Designing an antibody against a ribonuclease P protein

The target is the ribonuclease P protein component from Chloroflexota: MHKKHRLRANADIERLRREGRSQAHPLLVILMLPNDREISRFGFAVGRRIGNAARRNQIKRRMREAVRHRLARQEVSSGWDVLLIARRPIAEASYQQVDEAIGLLLRRAKLVNEGLL

The starting binder is an antibody Fv, made of heavy and light variable domains: VH: DVQLQESGPSLVKPSQTLSLTCSVTGDSIRRGHWSWIRKFPGNRLEYMGYVRSGNRTKYNPSLKSRISITRDTSKNQYYLDLNSVTTEDTATYYCANLDRGYWGQGTLVTVSA VL: DIVLTQSPATLSVTPGNSVSLSCRASQSILDLLHWYQQKSHESPRLLIKYATTLQSGIPSRFSGSGSGTDFTLSINSVETEDFGMYFCQQDYLSPETFGGGTKLEIK

Co-folded model of the target and the binder:
């Protein structure tokens, strides 16, 4: 995923956790806030209760890939900070299930860019 | 307790611009999708468009050449301008935030010579 | 544009009976279908979001079902305050569209 789409600053993540709107799915939750930028930024959180470090990194990589291919296709609206938070059932999910869940949540949250449809 | 209230003229002449204000109390318009929707005689609802953060807009293509939706976050208001109206633009106009289920009371605008 | 076709256009019912209102989309909209009630001289009121999610403050006699293209609003044991117009609305694709409505009236 391109560096410009990464949400990394602790202050930005904390503001999003404090003030963000949520959309929930059995596999994950998204939190979102508008930002003052021309692009959307994404962060990913996988809690320690979900698995060991290797498993958590795999889950995080899958979530990043689901977002990355949508960004590459210009399917995501501009100007949003988004945090994707894994829920416990994601440990048993396939990549396809994770990908579909993220697609649904982005559409419910109005983060889908319809300019290319 | 969130309230949306439309204000503006109830009568507009053909070829003029219809201009309405939505005043929002109890929530900030800085976030979310703030919409205009109209209801024609005969109960047909038409989504007109929204304004959101960054002053980004999306309009119904049927209105795109005539519609402008803007906002003033310092007043917590957003606006509809519909240019070159005809009698077919006679409708009850609602401001709304559909994500939260908030609607104004509606204001009837009649377009008549 | 996605066309939402509501049927029937008018539904006459005696209070206490149950009814089902149909909304059909011209293409799949997943579950992004929402139901509104509008009584005479009132603003629309959101009843159901995402096809099945009952909104806060809405009586439990209302329920929604369906996904894809075929959706149903059900009212179990209709009460006199339930008479009025019912609209479905999609926000799967822009422009957002509404169905033509179903008028629920006393028999």
């Amino acid at each position: 995923m391109h560096k410009k789409h990464r949400l990394r600053a602790n202050a930005d993540i904390e503001r999003l956790r404090r003030e963000g709107r949520s959309q929930a799915h059995p596999l994950l939750v998204i939190l979102m806030l508008p930002n003052d930028r021309e692009i959307s930024r994404f962060g990913f959180a996988v809690g320690r209760r979900i698995g060991n470090a290797a498993r958590r990194n795999q889950i995080k990589r899958r979530m990043r890939e689901a977002v990355r291919h949508r960004l590459a296709r210009q399917e995501v609206s501009s100007g949003w900070d988004v945090l994707l938070i894994a829920r416990r059932p994601i440990a048993e999910a396939s990549y396809q299930q994770v990908d579909e869940a993220i697609g649904l949540l982005l559409r419910r949250a109005k983060l889908v860019n319809e300019g290319l449809l | 307790d969130v309230q949306l209230q439309e204000s503006g003229p109830s009568l507009v002449k053909p070829s003029q611009t219809l201009s309405l204000t939505c005043s929002v109390t109890g929530d900030s318009i800085r976030r979310g999708h703030w919409s205009w929707i109209r209801k024609f005689p005969g109960n047909r609802l038409e989504y007109m468009g929204y304004v959101r953060s960054g002053n980004r807009t999306k309009y119904n293509p049927s209105l795109k050449s005539r519609i402008s939706i803007t906002r003033d976050t310092s007043k917590n208001q957003y606006y509809l301008d519909l240019n070159s109206v005809t009698t077919e633009d006679t409708a009850t106009y609602y401001c709304a935030n559909l994500d939260r289920g908030y609607w104004g009371q509606g204001t009837l605008v009649t377009v008549s010579a | 544009d996605i066309v939402l076709t509501q049927s029937p256009a008018t539904l006459s019912v005696t209070p206490g009976n149950s009814v089902s209102l149909s909304c059909r989309a011209s293409q799949s909209i997943l579950d992004l279908l929402h139901w509104y009630q509008q009584k005479s001289h009132e603003s629309p009121r959101l009843l159901i979001k995402y096809a099945t999610t009952l909104q806060s403050g809405i009586p439990s006699r209302f329920s929604g079902s369906g996904s894809g293209t075929d959706f149903t609003l059900s009212i179990n044991s209709v009460e006199t305050e339930d008479f009025g117009m019912y609209f479905c609305q999609q926000d799967y694709l822009s422009p957002e569209t509404f169905g033509g409505g179903t008028k629920l009236e006393i028999k």

Binder residues carry the prefix H: or L: for their chain, and target residues have no prefix. Numbering runs sequentially along each chain. Nothing here was measured: all structures and binding effects are computed predictions.

The site spans helix residues such as Arg107 and Arg108, strand residues such as Arg21, Gln23, Pro34 and Trp80, and loop residues such as Ser78, Lys110 and Glu114. Each trial makes one change to the working design, the best so far, and is judged against it.

Will the target be bound less tightly after L:Y50E? Yes, far less tightly, the prediction says. In CDR-L2, L:Tyr50 hydrogen-bonds to Gln23 and lies against Arg108. With glutamate there, no reliable binding arrangement emerges. An acid might seem a natural partner for arginine, but it apparently cannot replace the ring's broad surface. Tyrosine stays.

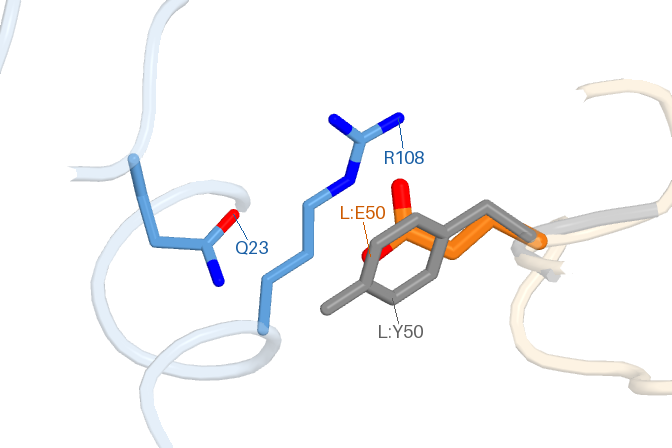
L:Y50E is laid onto the earlier pose, with the old side chain gray, the new one orange, and the target's Gln23 and Arg108 blue. These views use one predicted model apiece and draw its polar contacts as dashes; the text follows the consensus of the predictions, so the two can differ.

Does H:R52D raise, lower or preserve binding? It lowers predicted binding sharply. H:Arg52, in CDR-H2, hydrogen-bonds to the Ser78 backbone and rests on Trp80. Aspartate is shorter and oppositely charged, so it probably does neither job, and the modelled complex becomes uncertain. The change is dropped.

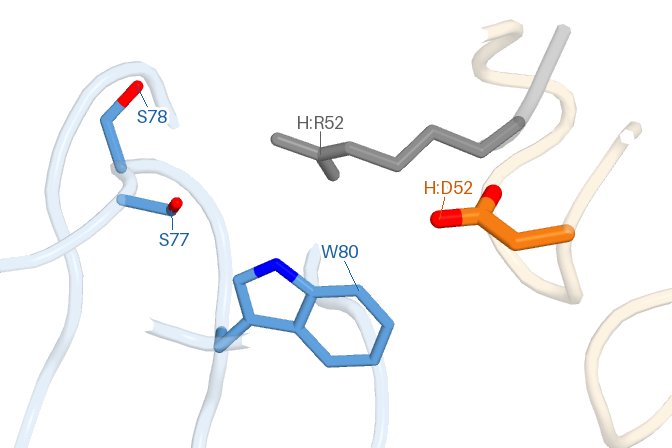
H:R52D is shown with Ser77, Ser78 and Trp80.

Would ordering L:S94N give you a better binder? Yes, a better one is predicted. L:Ser94, in CDR-L3, hydrogen-bonds to Glu114 through both backbone and side chain, whereas asparagine makes no lasting contact with the target. The contacts do not explain the gain, but L:Asn94 joins the working design.

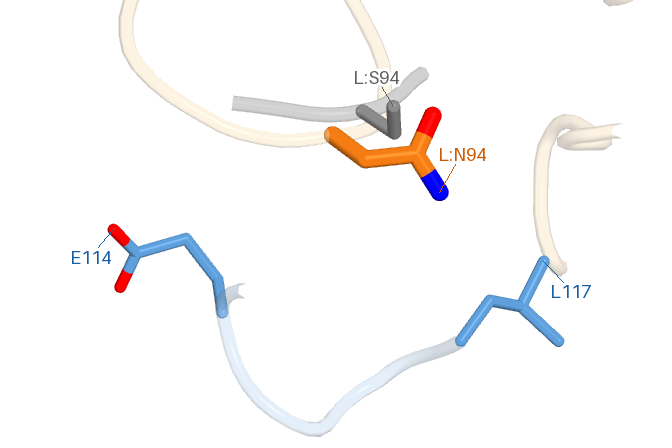
L:S94N is shown with Glu114 and Leu117.

Could L:D31N cost the binder some of its grip? Yes, the modelled grip loosens greatly. L:Asp31, in CDR-L1, forms a salt bridge with Arg108, and the asparagine variant cannot be placed on the target with confidence. Since the two side chains are nearly the same size, the charge is probably what matters. Aspartate stays.

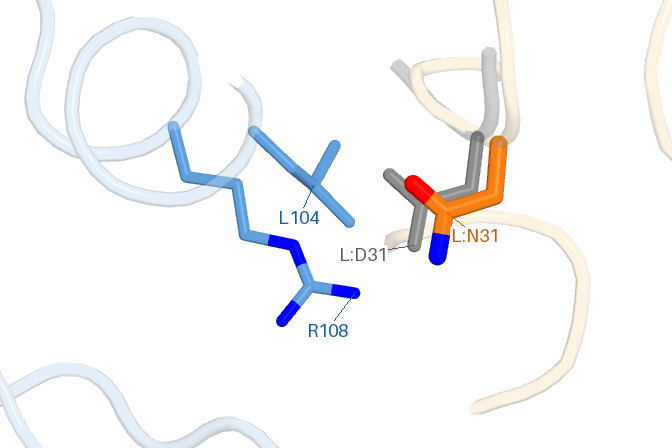
L:D31N is shown with Leu104 and Arg108.

Will the target be held less tightly after H:H33A? Yes, a much weaker hold is expected. H:His33, in CDR-H1, sits against Trp80 and Lys110. Cutting it back to a methyl group leaves no dependable model of the complex, perhaps because a gap opens where the ring was. Histidine is kept.

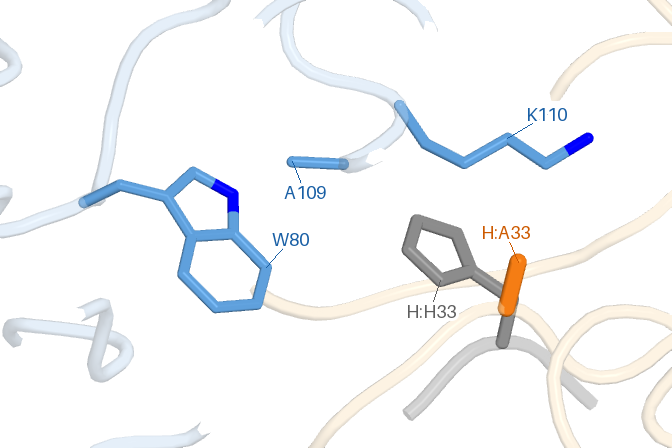
H:H33A is shown with Trp80, Ala109 and Lys110.

Does L:Y50F raise binding, lower it or leave it alone? It raises predicted binding. Phenylalanine gives up the hydrogen bond to Gln23 but, like tyrosine, presses against Gln23 and Arg108. Together with the glutamate result, this suggests that the ring is the useful part, and that the hydroxyl may not repay the cost of shedding water. L:Phe50 is carried forward.

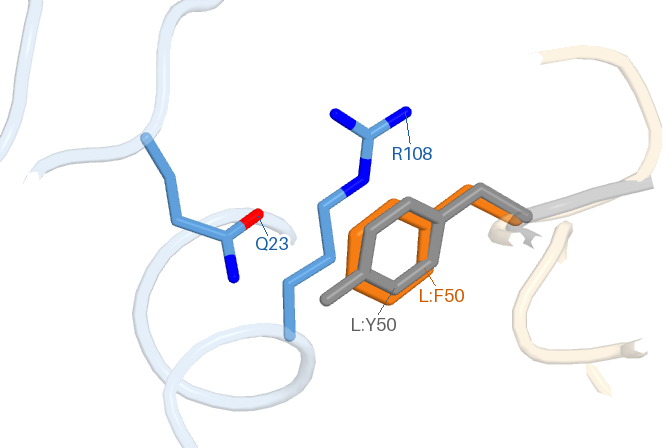
L:Y50F is shown with Gln23 and Arg108.

Would H:D99I give you a better binder than you have now? No, a far worse one, by prediction. H:Asp99, in CDR-H3, both touches Lys110 and forms a salt bridge with it. Isoleucine still touches the lysine but cannot balance its charge, so nonpolar contact alone seems insufficient. Aspartate remains.

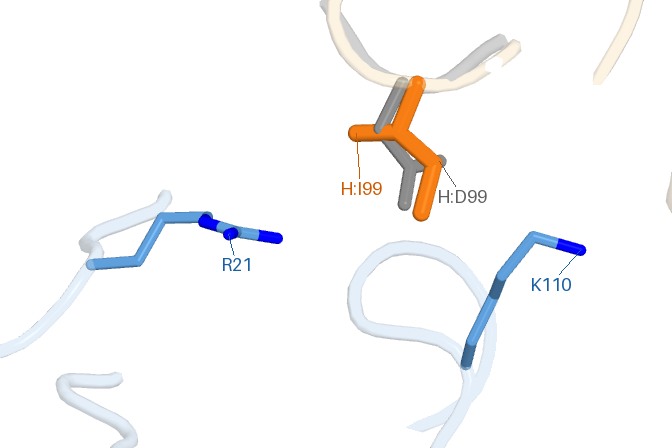
H:D99I is shown with Arg21 and Lys110.

Could H:H33W weaken the binder's grip? Yes, the computed grip is much looser. Tryptophan keeps histidine's contacts with Trp80 and Lys110 and adds Met32 and Ala109. Elsewhere, however, H:Arg56 leaves Ser78 and L:Asp91 loses its salt bridge to Lys110. The larger ring may push the interface out of register. Histidine stays, apparently a better fit than either the smaller or the larger replacement.

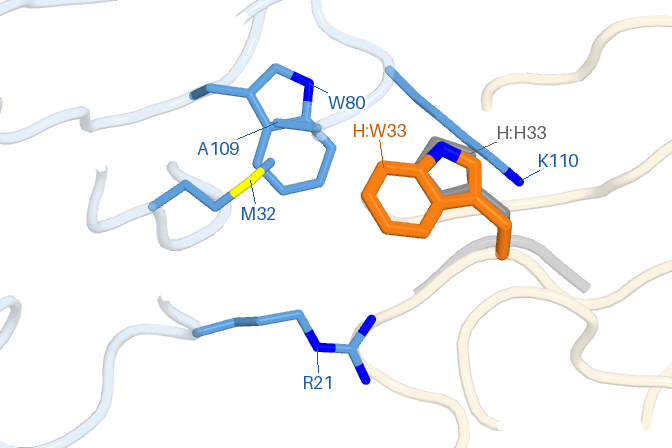
H:H33W is shown with Arg21, Met32, Trp80, Ala109 and Lys110.

Will the target be bound less tightly after L:D91S? No, about equally tightly in the prediction. L:Asp91, in CDR-L3, forms a salt bridge with Lys110, which serine only grazes. This bridge seems dispensable, possibly because H:Asp99 also pairs with that lysine. With nothing gained, the working design stands.

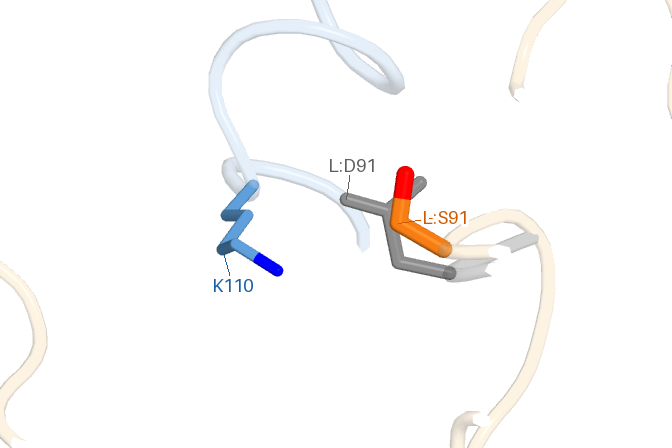
L:D91S is shown with Lys110.

Does H:R52F strengthen, weaken or preserve binding? It is predicted to weaken it severely. Phenylalanine could in principle stack on Trp80, but its side chain cannot hydrogen-bond to the Ser78 backbone, and no convincing complex emerges. As with aspartate, the likely loss is arginine's combination of reach, positive charge and hydrogen-bond donors. Arginine is kept.

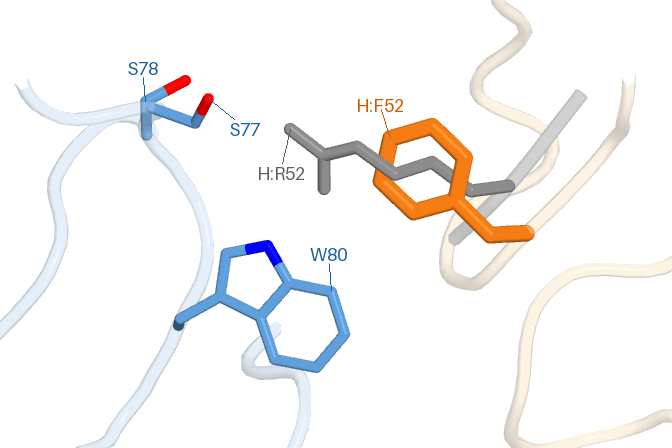
H:R52F is shown with Ser77, Ser78 and Trp80.

Would ordering H:G32D get you a better binder? Yes, the computed binding improves. H:Gly32, in CDR-H1, has no stable contact with the target, while aspartate forms a salt bridge with Arg21. H:Asp27 gains a bridge to Arg21 too. H:Arg31 trades its salt bridge with Glu19 for a hydrogen bond to that residue's backbone and comes near the like-charged Arg21. Lys110 loses its packing with H:Asp99 and a bridge with L:Glu96. Pairing Arg21 with acids plausibly outweighs these costs, and H:Asp32 enters the working design.

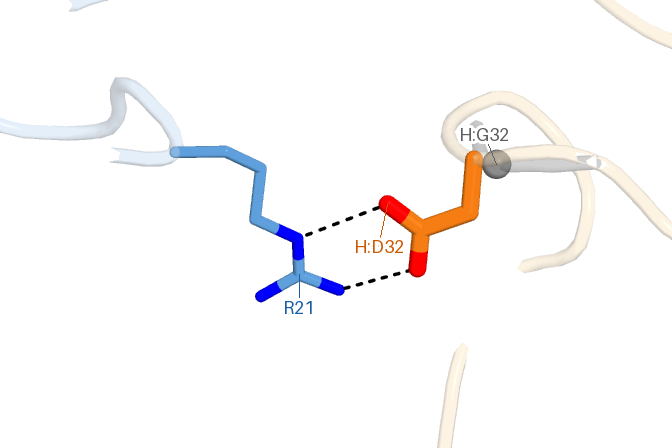
H:G32D is shown with Arg21.

Could H:K58P cost the binder some grip? Yes, a great deal, as modelled. H:Lys58, in CDR-H2, lies against Glu114 and forms a salt bridge with it, while proline keeps only the contact. H:His33 also parts from Trp80, H:Arg56 loses a bridge to Glu38, and H:Arg52 shifts its hydrogen bond from Ser78 to Ser77. New packing of H:Asp32 on Arg21 and H:Tyr50 on Lys110 does not compensate. Both the lost charge and proline's backbone constraint may contribute. Lysine stays.

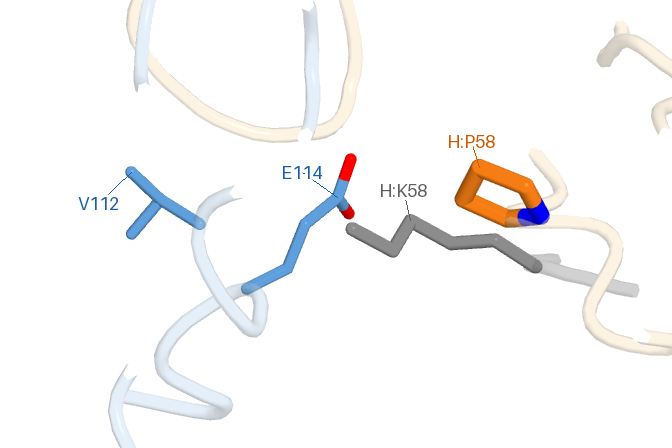
H:K58P is shown with Val112 and Glu114.

Will binding be less tight after L:F50W? No, it is expected to be about as tight. Tryptophan lies against Gln23 and Arg108 just as phenylalanine does. This supports the idea that the position needs an aromatic face, with no evident benefit from a larger one. Phenylalanine remains.

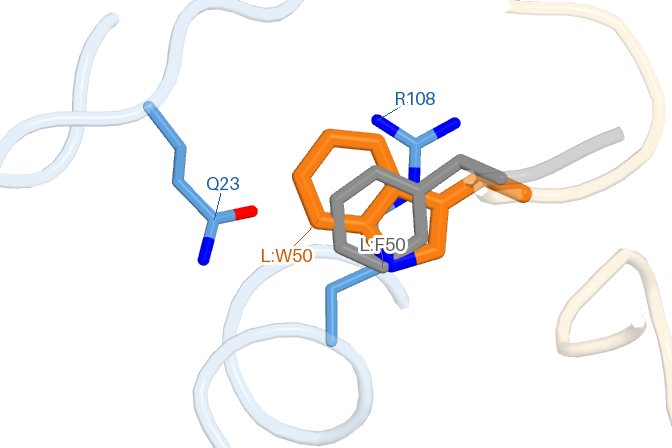
L:F50W is shown with Gln23 and Arg108.

Does L:L32P raise, lower or preserve binding? It lowers computed binding greatly. L:Leu32, in CDR-L1, nestles against Arg107 and Arg108, whereas proline keeps no consistent target contact. L:Leu30 also loses touch with Leu104, hinting at a distorted loop, and a regained bridge from L:Glu96 to Lys110 does not make up for it. Leucine is kept.

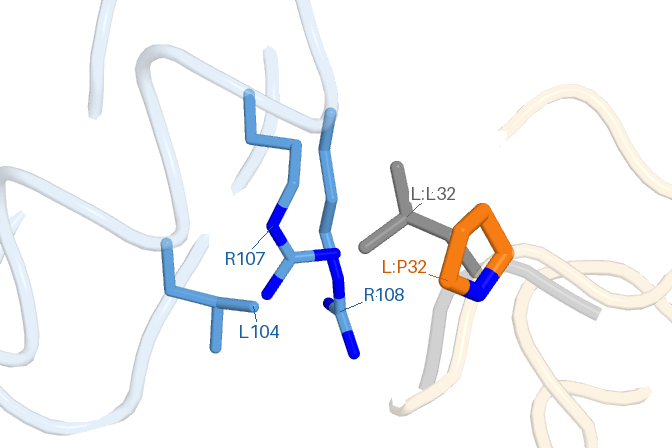
L:L32P is shown with Leu104, Arg107 and Arg108.

Would H:S53N give you a better binder? No, a roughly equivalent one is predicted. H:Ser53, in CDR-H2, touches Pro34. Asparagine keeps that contact and adds a hydrogen bond to the Gly79 backbone, which may merely replace a bond to water. Serine stays.

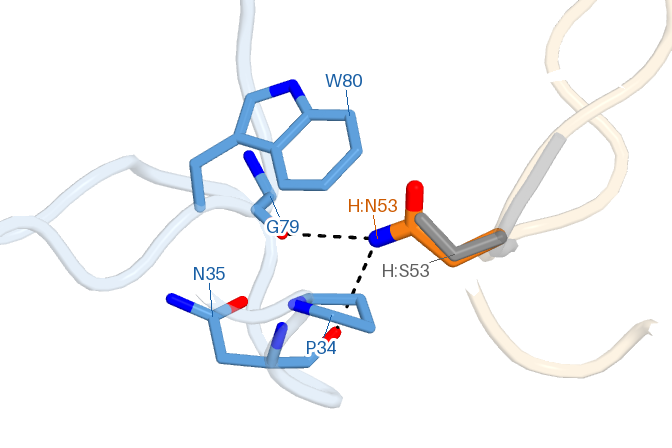
H:S53N is shown with Pro34, Asn35, Gly79 and Trp80.

The best design carries L:S94N, L:Y50F and H:G32D. It is predicted to bind far better than the start, and its interface is modelled with confidence.

Its sequence is: VH: DVQLQESGPSLVKPSQTLSLTCSVTGDSIRRDHWSWIRKFPGNRLEYMGYVRSGNRTKYNPSLKSRISITRDTSKNQYYLDLNSVTTEDTATYYCANLDRGYWGQGTLVTVSA VL: DIVLTQSPATLSVTPGNSVSLSCRASQSILDLLHWYQQKSHESPRLLIKFATTLQSGIPSRFSGSGSGTDFTLSINSVETEDFGMYFCQQDYLNPETFGGGTKLEIK

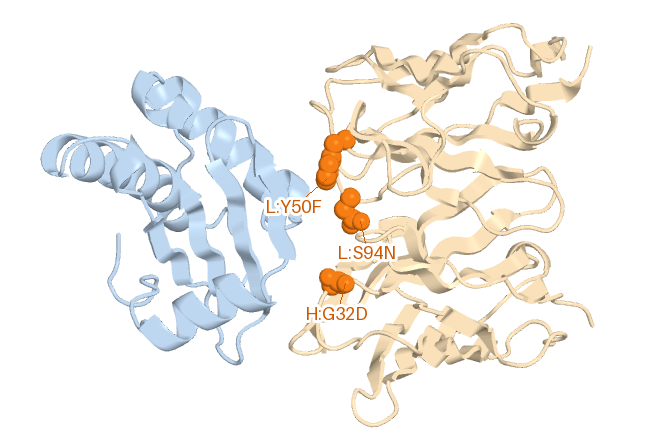
The whole final complex is shown with the target pale blue, the binder pale orange, and side chains that differ from the start as orange spheres.

Against this target, the predictions favor acids facing its basic residues: H:Asp32 at Arg21, L:Asp31 at Arg108 and H:Asp99 at Lys110. They also favor H:Arg52 reaching Ser78 and Trp80, and H:Lys58 opposite Glu114. For packing, they prefer a medium-sized ring at H:His33, leucine at L:Leu32, and phenylalanine or tryptophan in place of L:Tyr50. L:Asn94 is favored for reasons the contacts leave open, while L:Asp91 tolerates serine and H:Ser53 tolerates asparagine.

The predictions argue against neutralizing L:Asp31 or H:Asp99, replacing H:Arg52 with aspartate or phenylalanine, greatly shrinking or enlarging H:His33, swapping the L:Phe50 ring for an acid, or putting proline in place of H:Lys58 or L:Leu32.